Researcher: An arginine juts from a helix in the middle of the site, with lysines and acidic residues around it. It belongs to a YbaB/EbfC family DNA-binding protein from Kribbella, and our binder is an antibody Fv, numbered sequentially along each chain.

The target sequence is: MIEDLTKLAEELGAAQRTAAGTVGHAESDDGLIRAAVDGQGVLIELVLDPRIYRTPDSTALAEAIRATVTRAAEDAALKAFAVMRKLLPDAEQDEPLMEPVLAELRKRTGGTESWAR

The starting binder is: VH: EVQLQESGPSLVKPSQTLSLTCSVTGDSVTSNSWSWIRKFPGNKLEYMGYIRRSGSTYYHPSLKSRISITRDTSKNQHYLQLSSVTTEDTATYYCANRWLDYWGEGTLVTVSA VL: DIVLTQSPATLSVTPGDSVSLSCRASQSVRVYLHWYQQKSHESPRLLIKYVDTRDSGIPSRFSGSGSGTDFTLSINSVETEDFGMYFCQQDESSLTTFGGGTKLEIK

Backbone model:
């Protein structure tokens, strides 16, 4: 009993460290914006191609950056969840645990994307 | 380090039940979910199903009427049974964890009259 | 079922060449796409998990990329130990499926 709880705690700690170190990536549709976000949601890389200055619409650029970062964050969240779900009880290993997080990310991105249409 | 080893007969006659054992070392059989995979001649892989930590199972729809995956806590083993075999069931059989991070060595089973 | 289609079926190369192996899914598998290597008389070995993350101990010459339905395994400067079968696998759906494989062989 005590040994089982100690083993589970060690496995959770290792999985959390692995999940925190996962990296999500995304690019804008034209490839001019690239982003990387870690498993804790921290933006760790943002690369802007100099060609972004050819269209001086700062609002559109800001929204494209935000959408790209949000997609990288979603990518990271899916990977981090995949690491953690292996330790979850059987009933909770399915996608339902990620749906609220994904829905929130899509809501933030969807509002921006509706303007871009 | 978790290690998996398949064992069982290498030859089974048509209409019989194929029975294989996976021996688990380095982890408890109840601490993880365990799966069976087979590789047919021609290199086609098929995920056959798995047993959850709770003991409930999931089976490939095409095998659902013929497959059983079970476990024995005291022996630290899990098992595959596939009934009513035909020559189409000739394959190399692997056990693995559910998520396919680590695999056994595989055992070739030939179904032949 | 989610069908994974790998191409080419066979790839003949000389050690030192760089190669790319393709896996295409019949519907989106999001990030739940993984790559395995299987050498003759061995069991499959996990190489790349979640599209682009190398498993522990996998050499850096292996890399993965792609998203949604189109995925690539790249091997930079193939070594003699790399020859064998390569499979993609998805676990987006409850029924895990595999690609048909790409055989990497010495020219």
């Amino acid at each position: 009993m005590i040994e089982d709880l100690t083993k589970l705690a060690e496995e959770l700690g290792a999985a959390q460290r692995t999940a925190a170190g996962t990296v999500g990536h995304a690019e804008s549709d034209d490839g001019l914006i690239r982003a990387a976000v870690d498993g804790q949601g921290v933006l760790i890389e943002l690369v802007l191609d100099p060609r972004i200055y050819r269209t001086p619409d700062s609002t559109a650029l800001a929204e494209a950056i935000r959408a790209t970062v949000t997609r990288a964050a979603e990518d990271a969240a899916l990977k981090a969840f995949a690491v953690m779900r292996k330790l979850l009880p059987d009933a909770e290993q399915d996608e339902p645990l990620m749906e609220p997080v994904l829905a929130e990310l899509r809501k933030r991105t969807g509002g921006t994307e509706s303007w871009a249409r | 380090e978790v290690q998996l080893q398949e064992s069982g007969p290498s030859l089974v006659k048509p209409s019989q039940t194929l029975s294989l054992t996976c021996s688990v070392t380095g982890d408890s059989v109840t601490s993880n979910s365990w799966s069976w995979i087979r590789k047919f001649p021609g290199n086609k892989l098929e995920y056959m199903g798995y047993i959850r930590r709770s003991g409930s199972t999931y089976y490939h729809p095409s095998l659902k009427s013929r497959i059983s995956i079970t476990r024995d806590t005291s022996k630290n083993q899990h098992y595959l049974q596939l009934s009513s075999v035909t020559t189409e069931d000739t394959a190399t059989y692997y056990c693995a964890n559910r998520w396919l991070d680590y695999w056994g060595e595989g055992t070739l089973v030939t179904v032949s009259a | 079922d989610i069908v994974l289609t790998q191409s080419p079926a066979t790839l003949s190369v000389t050690p030192g060449d760089s190669v790319s192996l393709s896996c295409r899914a019949s519907q989106s598998v999001r990030v739940y796409l993984h790559w395995y290597q299987q050498k003759s008389h061995e069991s499959p070995r996990l190489l790349i998990k979640y599209v682009d993350t190398r498993d522990s101990g996998i050499p850096s010459r292996f890399s993965g990329s792609g998203s949604g339905t189109d995925f690539t395994l790249s091997i930079n400067s193939v070594e003699t130990e790399d020859f064998g079968m390569y499979f993609c696998q998805q676990d987006e759906s409850s029924l895990t499926t595999f690609g048909g494989g790409t055989k990497l062989e010495i020219k």

Modeller: That arginine is the target's R85. Every structure and binding effect we discuss is a computer prediction, with nothing measured. Residues marked VH or VL are the binder's, and the ones they touch are the target's.

Researcher: VH R98, in CDR-H3, hydrogen-bonds to Q93. After VH R98L, is the binder predicted to bind more or less avidly?

Modeller: Less avidly, it seems. The variant has no reliable pose, so its contacts are unknown. Leucine cannot make that hydrogen bond, which may be the reason. We keep the starting design as the parent sequence.

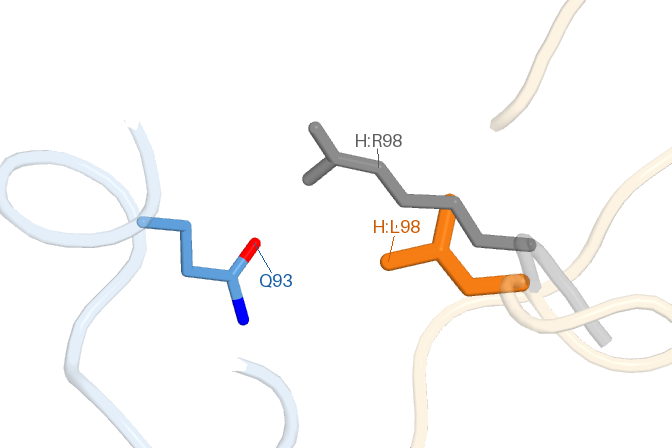
VH R98L near Q93, laid onto the earlier pose, with the old side chain gray, the new one orange and target residues blue. The close-ups each come from a single predicted structure, whose polar contacts are dashed; a bond that most other predictions lack is treated as absent in the text.

Researcher: VH S54, in CDR-H2, hydrogen-bonds to D90 through both backbone and side chain. Is predicted binding better after VH S54A, or not?

Modeller: Not better; about the same. Alanine retains the backbone bond, and VH W99 gains contact with Q93. The hydroxyl looks dispensable, but we stay with serine.

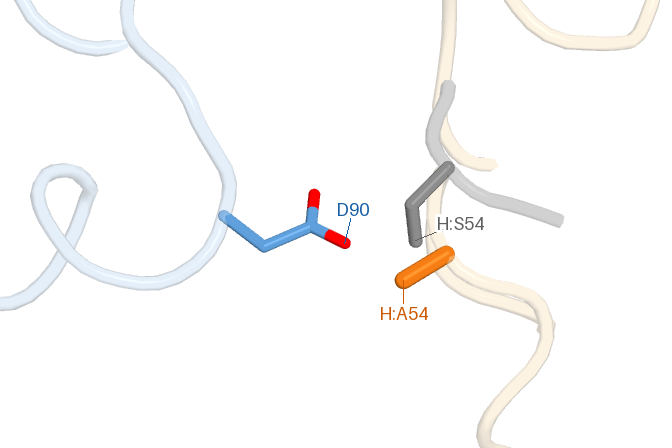
VH S54A beside the target's D90.

Researcher: VL E92, in CDR-L3, sits close to another acid, E95. Compared with the parent sequence, does VL E92Y improve binding?

Modeller: Yes, predicted binding improves. The tyrosine finds no consistent partner, but VH Y50 and VH R52 now engage D94, and VL Y32 rests against R85. Removing the repulsion probably lets the binder settle against this acidic stretch. The mutation joins the parent sequence.

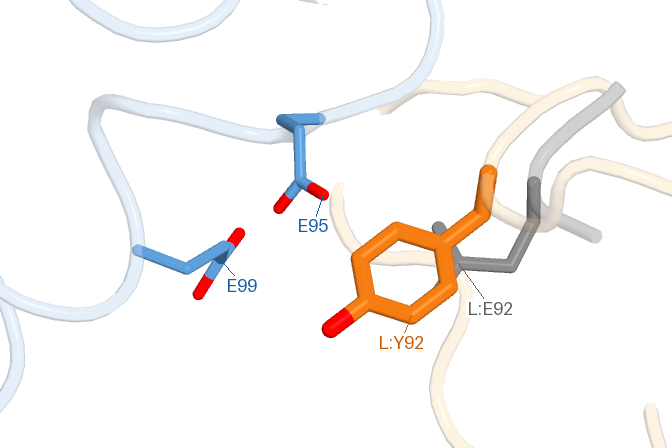
VL E92Y with the target's E95 and E99.

Researcher: VL R30, in CDR-L1, lies against L78 and near the like-charged R106, while VL S94, in CDR-L3, grazes D94. After VL R30Y with VL S94P, is binding more or less avid?

Modeller: More avid, the prediction suggests. The tyrosine covers L78 and L102 and hydrogen-bonds to E99, and the proline sits against D94. A neutral ring plausibly suits those leucines and avoids repelling R106, though this variant cannot divide the credit. Both mutations are carried forward.

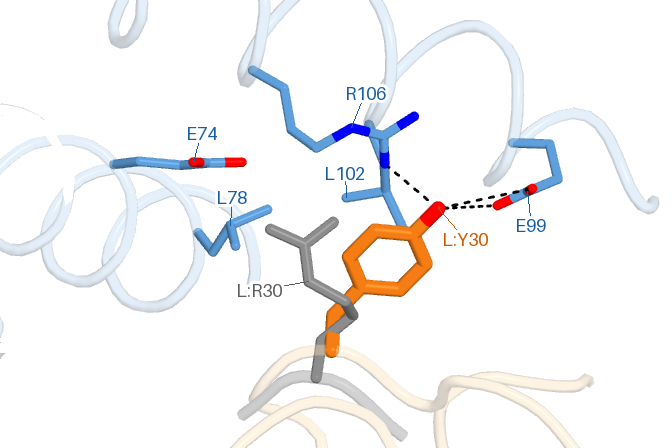
VL R30Y with the target's L78, E99, L102 and R106.

Researcher: In this parent sequence, VH S54 hydrogen-bonds to D90 with its side chain. Is binding better after VH S54N, or not?

Modeller: No, it's predicted to be worse. Asparagine bonds to D90 only through its backbone, though neighbouring VH R53 gains contacts. Since alanine is tolerated, the larger side chain is a likelier problem than the missing hydroxyl. Serine stays.

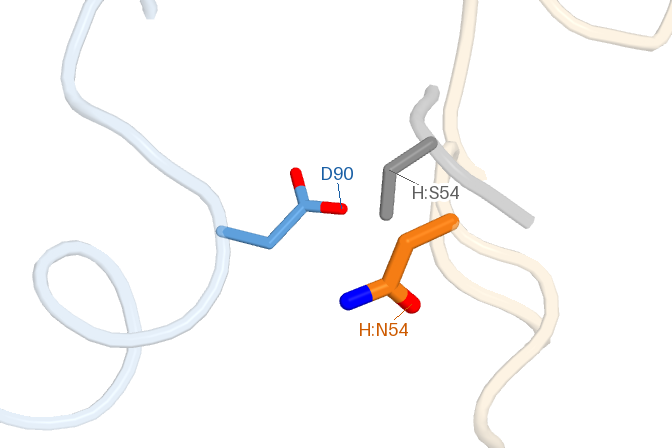
VH S54N beside the target's D90.

Researcher: VL Y32, in CDR-L1, touches L78, A82, R85 and M98, and hydrogen-bonds to the L78 backbone. Does VL Y32L improve on the parent sequence?

Modeller: Yes, modelled binding improves. Leucine touches only M98, but VL Y30 now reaches M98 too, VL Y50 meets V83, and VH W99 meets Q93. A smaller hydrophobic side chain may let its neighbours fit more closely. We carry it forward.

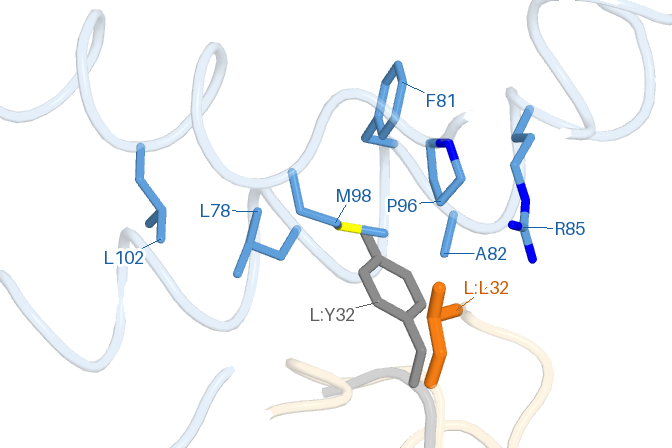
VL Y32L with the target's L78, A82, R85 and M98.

Researcher: VL P94 rests against D94. After VL P94F, does the binder bind more or less avidly?

Modeller: Much less avidly, by the prediction. Phenylalanine touches the same residue, so the contacts don't explain the drop. Proline may hold the loop in a useful shape, or a large nonpolar ring may sit poorly against an acid. Proline stays.

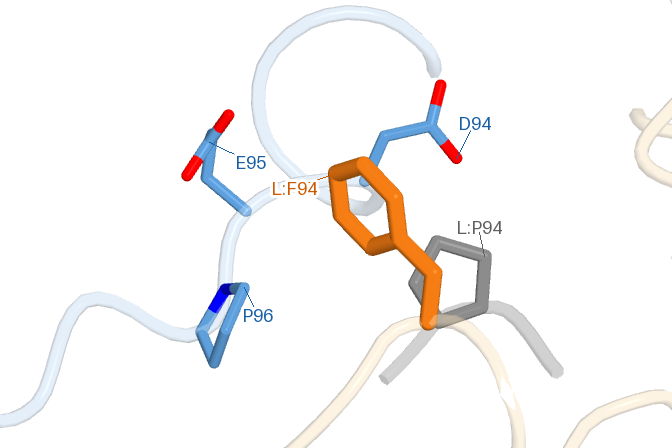
VL P94F with the target's D94, E95 and P96.

Researcher: VH S56, in CDR-H2, only brushes D90, and VH D101, in CDR-H3, only brushes K86. Is binding better after VH S56Y with VH D101E, or not?

Modeller: No, it's computed to be worse. The longer glutamate forms a salt bridge with K86, but the tyrosine makes no lasting contact. VH D27 loses its salt bridge to K7, and VH W99 leaves Q93. Those losses may outweigh the gain, though neither mutation can be blamed alone. Both are dropped.

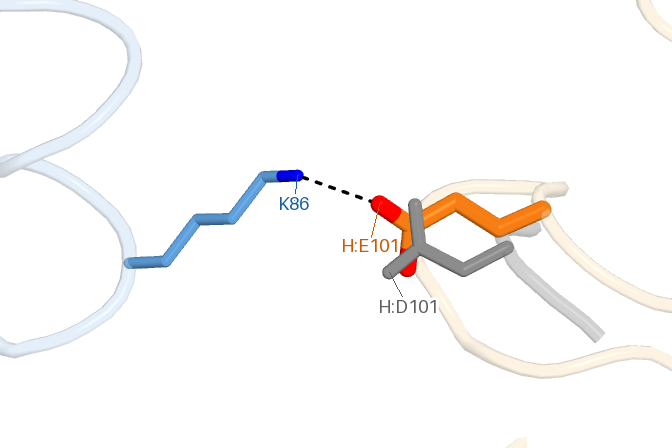
VH D101E beside the target's K86.

Researcher: VL D52, in CDR-L2, forms a salt bridge with K79 and a hydrogen bond with H25, and lies near the like-charged D75. Does VL D52N improve on the parent sequence?

Modeller: No, predicted binding declines. Asparagine offers just a hydrogen bond to K79, and the bridge from VH D27 to K7 goes too. Pairing with the lysine is apparently worth more than escaping D75, so we keep aspartate.

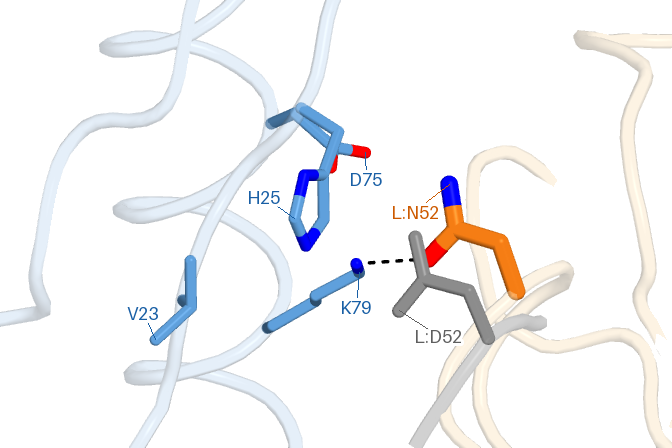
VL D52N with the target's H25, D75 and K79.

Researcher: VL Y30 lies across L78, M98 and L102 and hydrogen-bonds to E99. After the reversion VL Y30R, is binding more or less avid?

Modeller: Less avid, it seems from the model. Arginine keeps L78 and bridges to E74 and D75, but it gives up the other contacts and sits near R106. The pose shifts, and VH trades its bonds with Q93 and D94 for bonds with E95. This isolates the tyrosine's value, which probably comes from covering the hydrophobic patch. It stays.

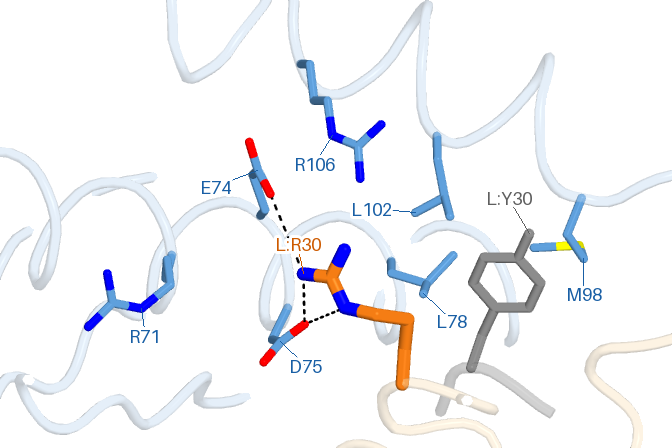
VL Y30R with the target's E74, D75, L78, M98, L102 and R106.

Researcher: Back to VL D52, which bonds with K79 and H25. Is binding better after VL D52I, or not?

Modeller: No, it's predicted to be far worse. Isoleucine merely leans on H25, and contacts elsewhere with K7, Q93 and L78 are lost. Aspartate, asparagine and isoleucine fall in the order one would expect if K79 prefers a charge, then a polar partner. The parent sequence stands.

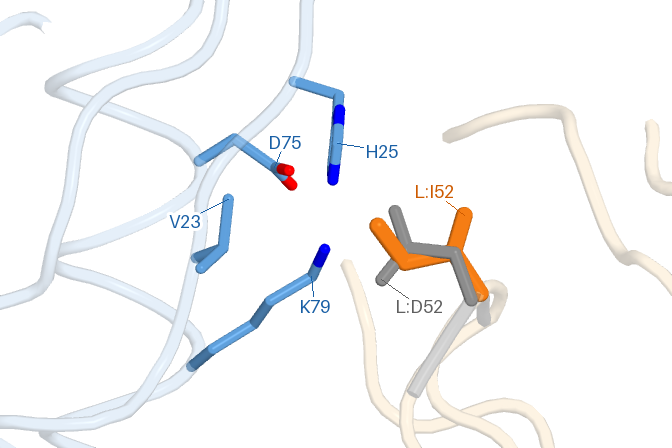
VL D52I with the target's H25, D75 and K79.

Researcher: VH R53, in CDR-H2, hydrogen-bonds to the backbone of K86 and L88. VL V31, in CDR-L1, nestles against L78 and K79. Does VH R53Y with VL V31S improve on the parent sequence?

Modeller: No, predicted binding declines sharply. The tyrosine hardly reaches L88 and D90, and the serine swaps valine's packing for a hydrogen bond to D75. Arginine can donate several hydrogen bonds to the carbonyls at a helix end, which tyrosine cannot match. Either loss could be responsible, and we keep neither mutation.

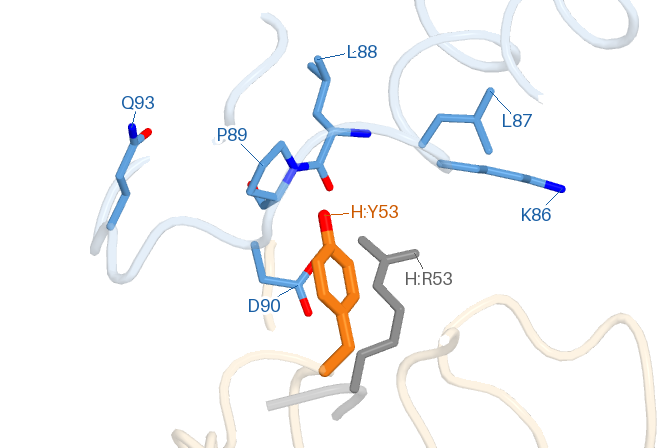
VH R53Y with the target's K86, L88 and D90.

Researcher: VH R53 has those same backbone bonds, and VL D91, in CDR-L3, bonds to R85 through its own backbone. After VH R53W with VL D91E, is binding more or less avid?

Modeller: Far less avid, the model suggests. Tryptophan rests on D90 without arginine's bonds, while glutamate keeps its backbone bond and adds a salt bridge to R85. Suspicion falls on losing VH R53, common to both pairs, though it is never changed alone. Both mutations are dropped.

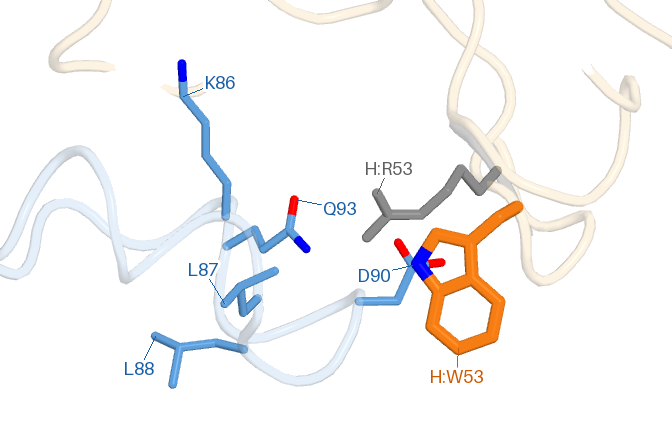
VH R53W with the target's K86, L88 and D90.

Researcher: VH R52, in CDR-H2, lies against D90 and forms a salt bridge with D94. VL Y30 covers the hydrophobic patch and bonds to E99. Is binding better after VH R52K with VL Y30R, or not?

Modeller: No, it's expected to be worse. Lysine preserves the D94 bridge. The arginine again pairs with E74 and D75 near R106, and lacks the M98 and E99 contacts. VL Y30R is unfavorable alone, so it could account for the decline. The parent sequence is unchanged.

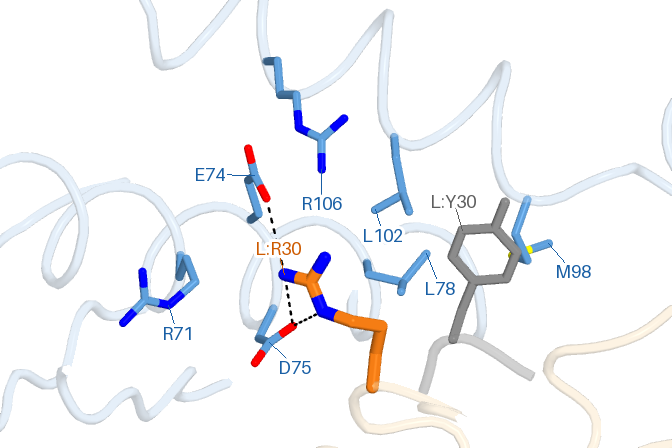
VL Y30R with the target's E74, D75, L78, M98, L102 and R106.

Researcher: VL D91 has its backbone bond to R85. Compared with the parent sequence, does VL D91Y improve binding?

Modeller: No, computed binding declines steeply. Tyrosine loses the bond and only skims A82 and R85. A bulky ring may keep the loop from seating, and it removes a negative charge beside the arginine. Aspartate stays.

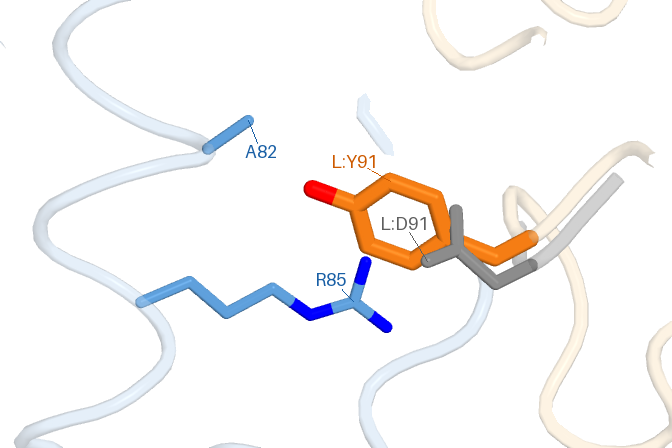
VL D91Y with the target's A82 and R85.

Researcher: VH R52 touches D90 and bridges to D94. After VH R52Y, does the binder bind more or less avidly?

Modeller: Apparently neither; predicted binding looks about the same. Tyrosine still lies against D90 and hydrogen-bonds to D94, while VH R53 gains a salt bridge to E11. A neutral donor seems adequate here, perhaps helped by that new bridge. We retain arginine.

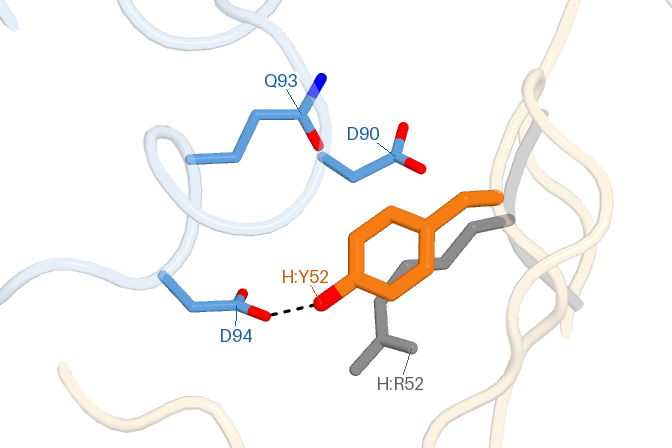
VH R52Y with the target's D90, Q93 and D94.

Researcher: VL L32 sits against M98. Is binding better after VL L32I, or not?

Modeller: No, it's predicted to be worse. Isoleucine keeps M98 and adds A82, so the contacts alone don't account for it. Branching closer to the backbone may fit this space less well. Leucine stays.

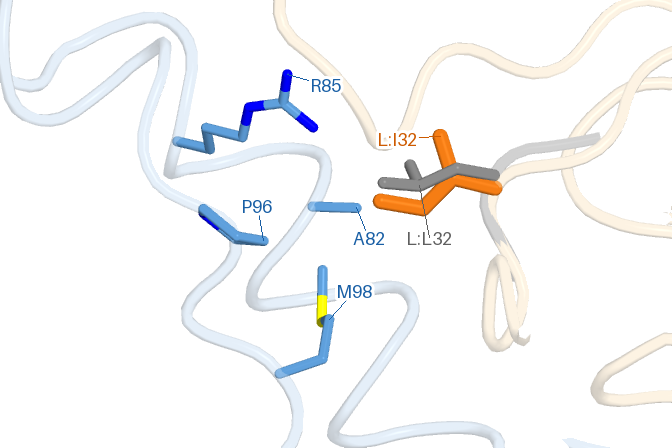
VL L32I with the target's A82 and M98.

Researcher: Which design comes out best overall?

Modeller: The one with VL R30Y, Y32L, E92Y and S94P, and VH unchanged. It is predicted to bind far better than the start, with moderate confidence in the modelled interface.

Its sequence is: VH: EVQLQESGPSLVKPSQTLSLTCSVTGDSVTSNSWSWIRKFPGNKLEYMGYIRRSGSTYYHPSLKSRISITRDTSKNQHYLQLSSVTTEDTATYYCANRWLDYWGEGTLVTVSA VL: DIVLTQSPATLSVTPGDSVSLSCRASQSVYVLLHWYQQKSHESPRLLIKYVDTRDSGIPSRFSGSGSGTDFTLSINSVETEDFGMYFCQQDYSPLTTFGGGTKLEIK

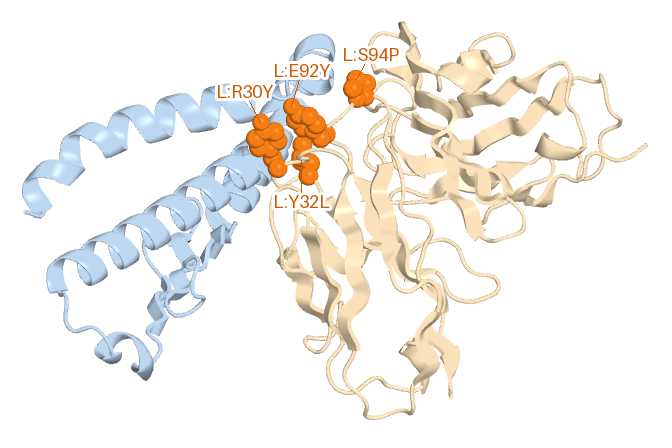
The whole final complex, with the target pale blue, the binder pale orange and the side chains that differ from the start as orange spheres.

Researcher: So what does this target want from a binder?

Modeller: The predictions favor covering the L78, M98 and L102 patch with tyrosine at VL 30 and leucine at VL 32, with VL V31 alongside. They favor aspartates at VL 52, facing K79, and at VL 91, beside R85. Near the acidic stretch around D94 and E95, they prefer neutral tyrosine at VL 92, and proline over phenylalanine at VL 94.

On VH, they favor arginine at 98 for Q93 and D94, and probably at 53 for the K86 and L88 backbone, while W99 lies against R85, K86 and Q93 in the modelled complex. Position 52 accepts arginine or tyrosine as a donor to D94, and 54 suits a small side chain.

They argue against an acid at VL 92, arginine at VL 30, removing the charge at VL 52, and bulky rings at VL 91 or 94. An extra salt bridge is no guarantee of better predicted binding, especially when it costs hydrophobic packing or backbone hydrogen bonds.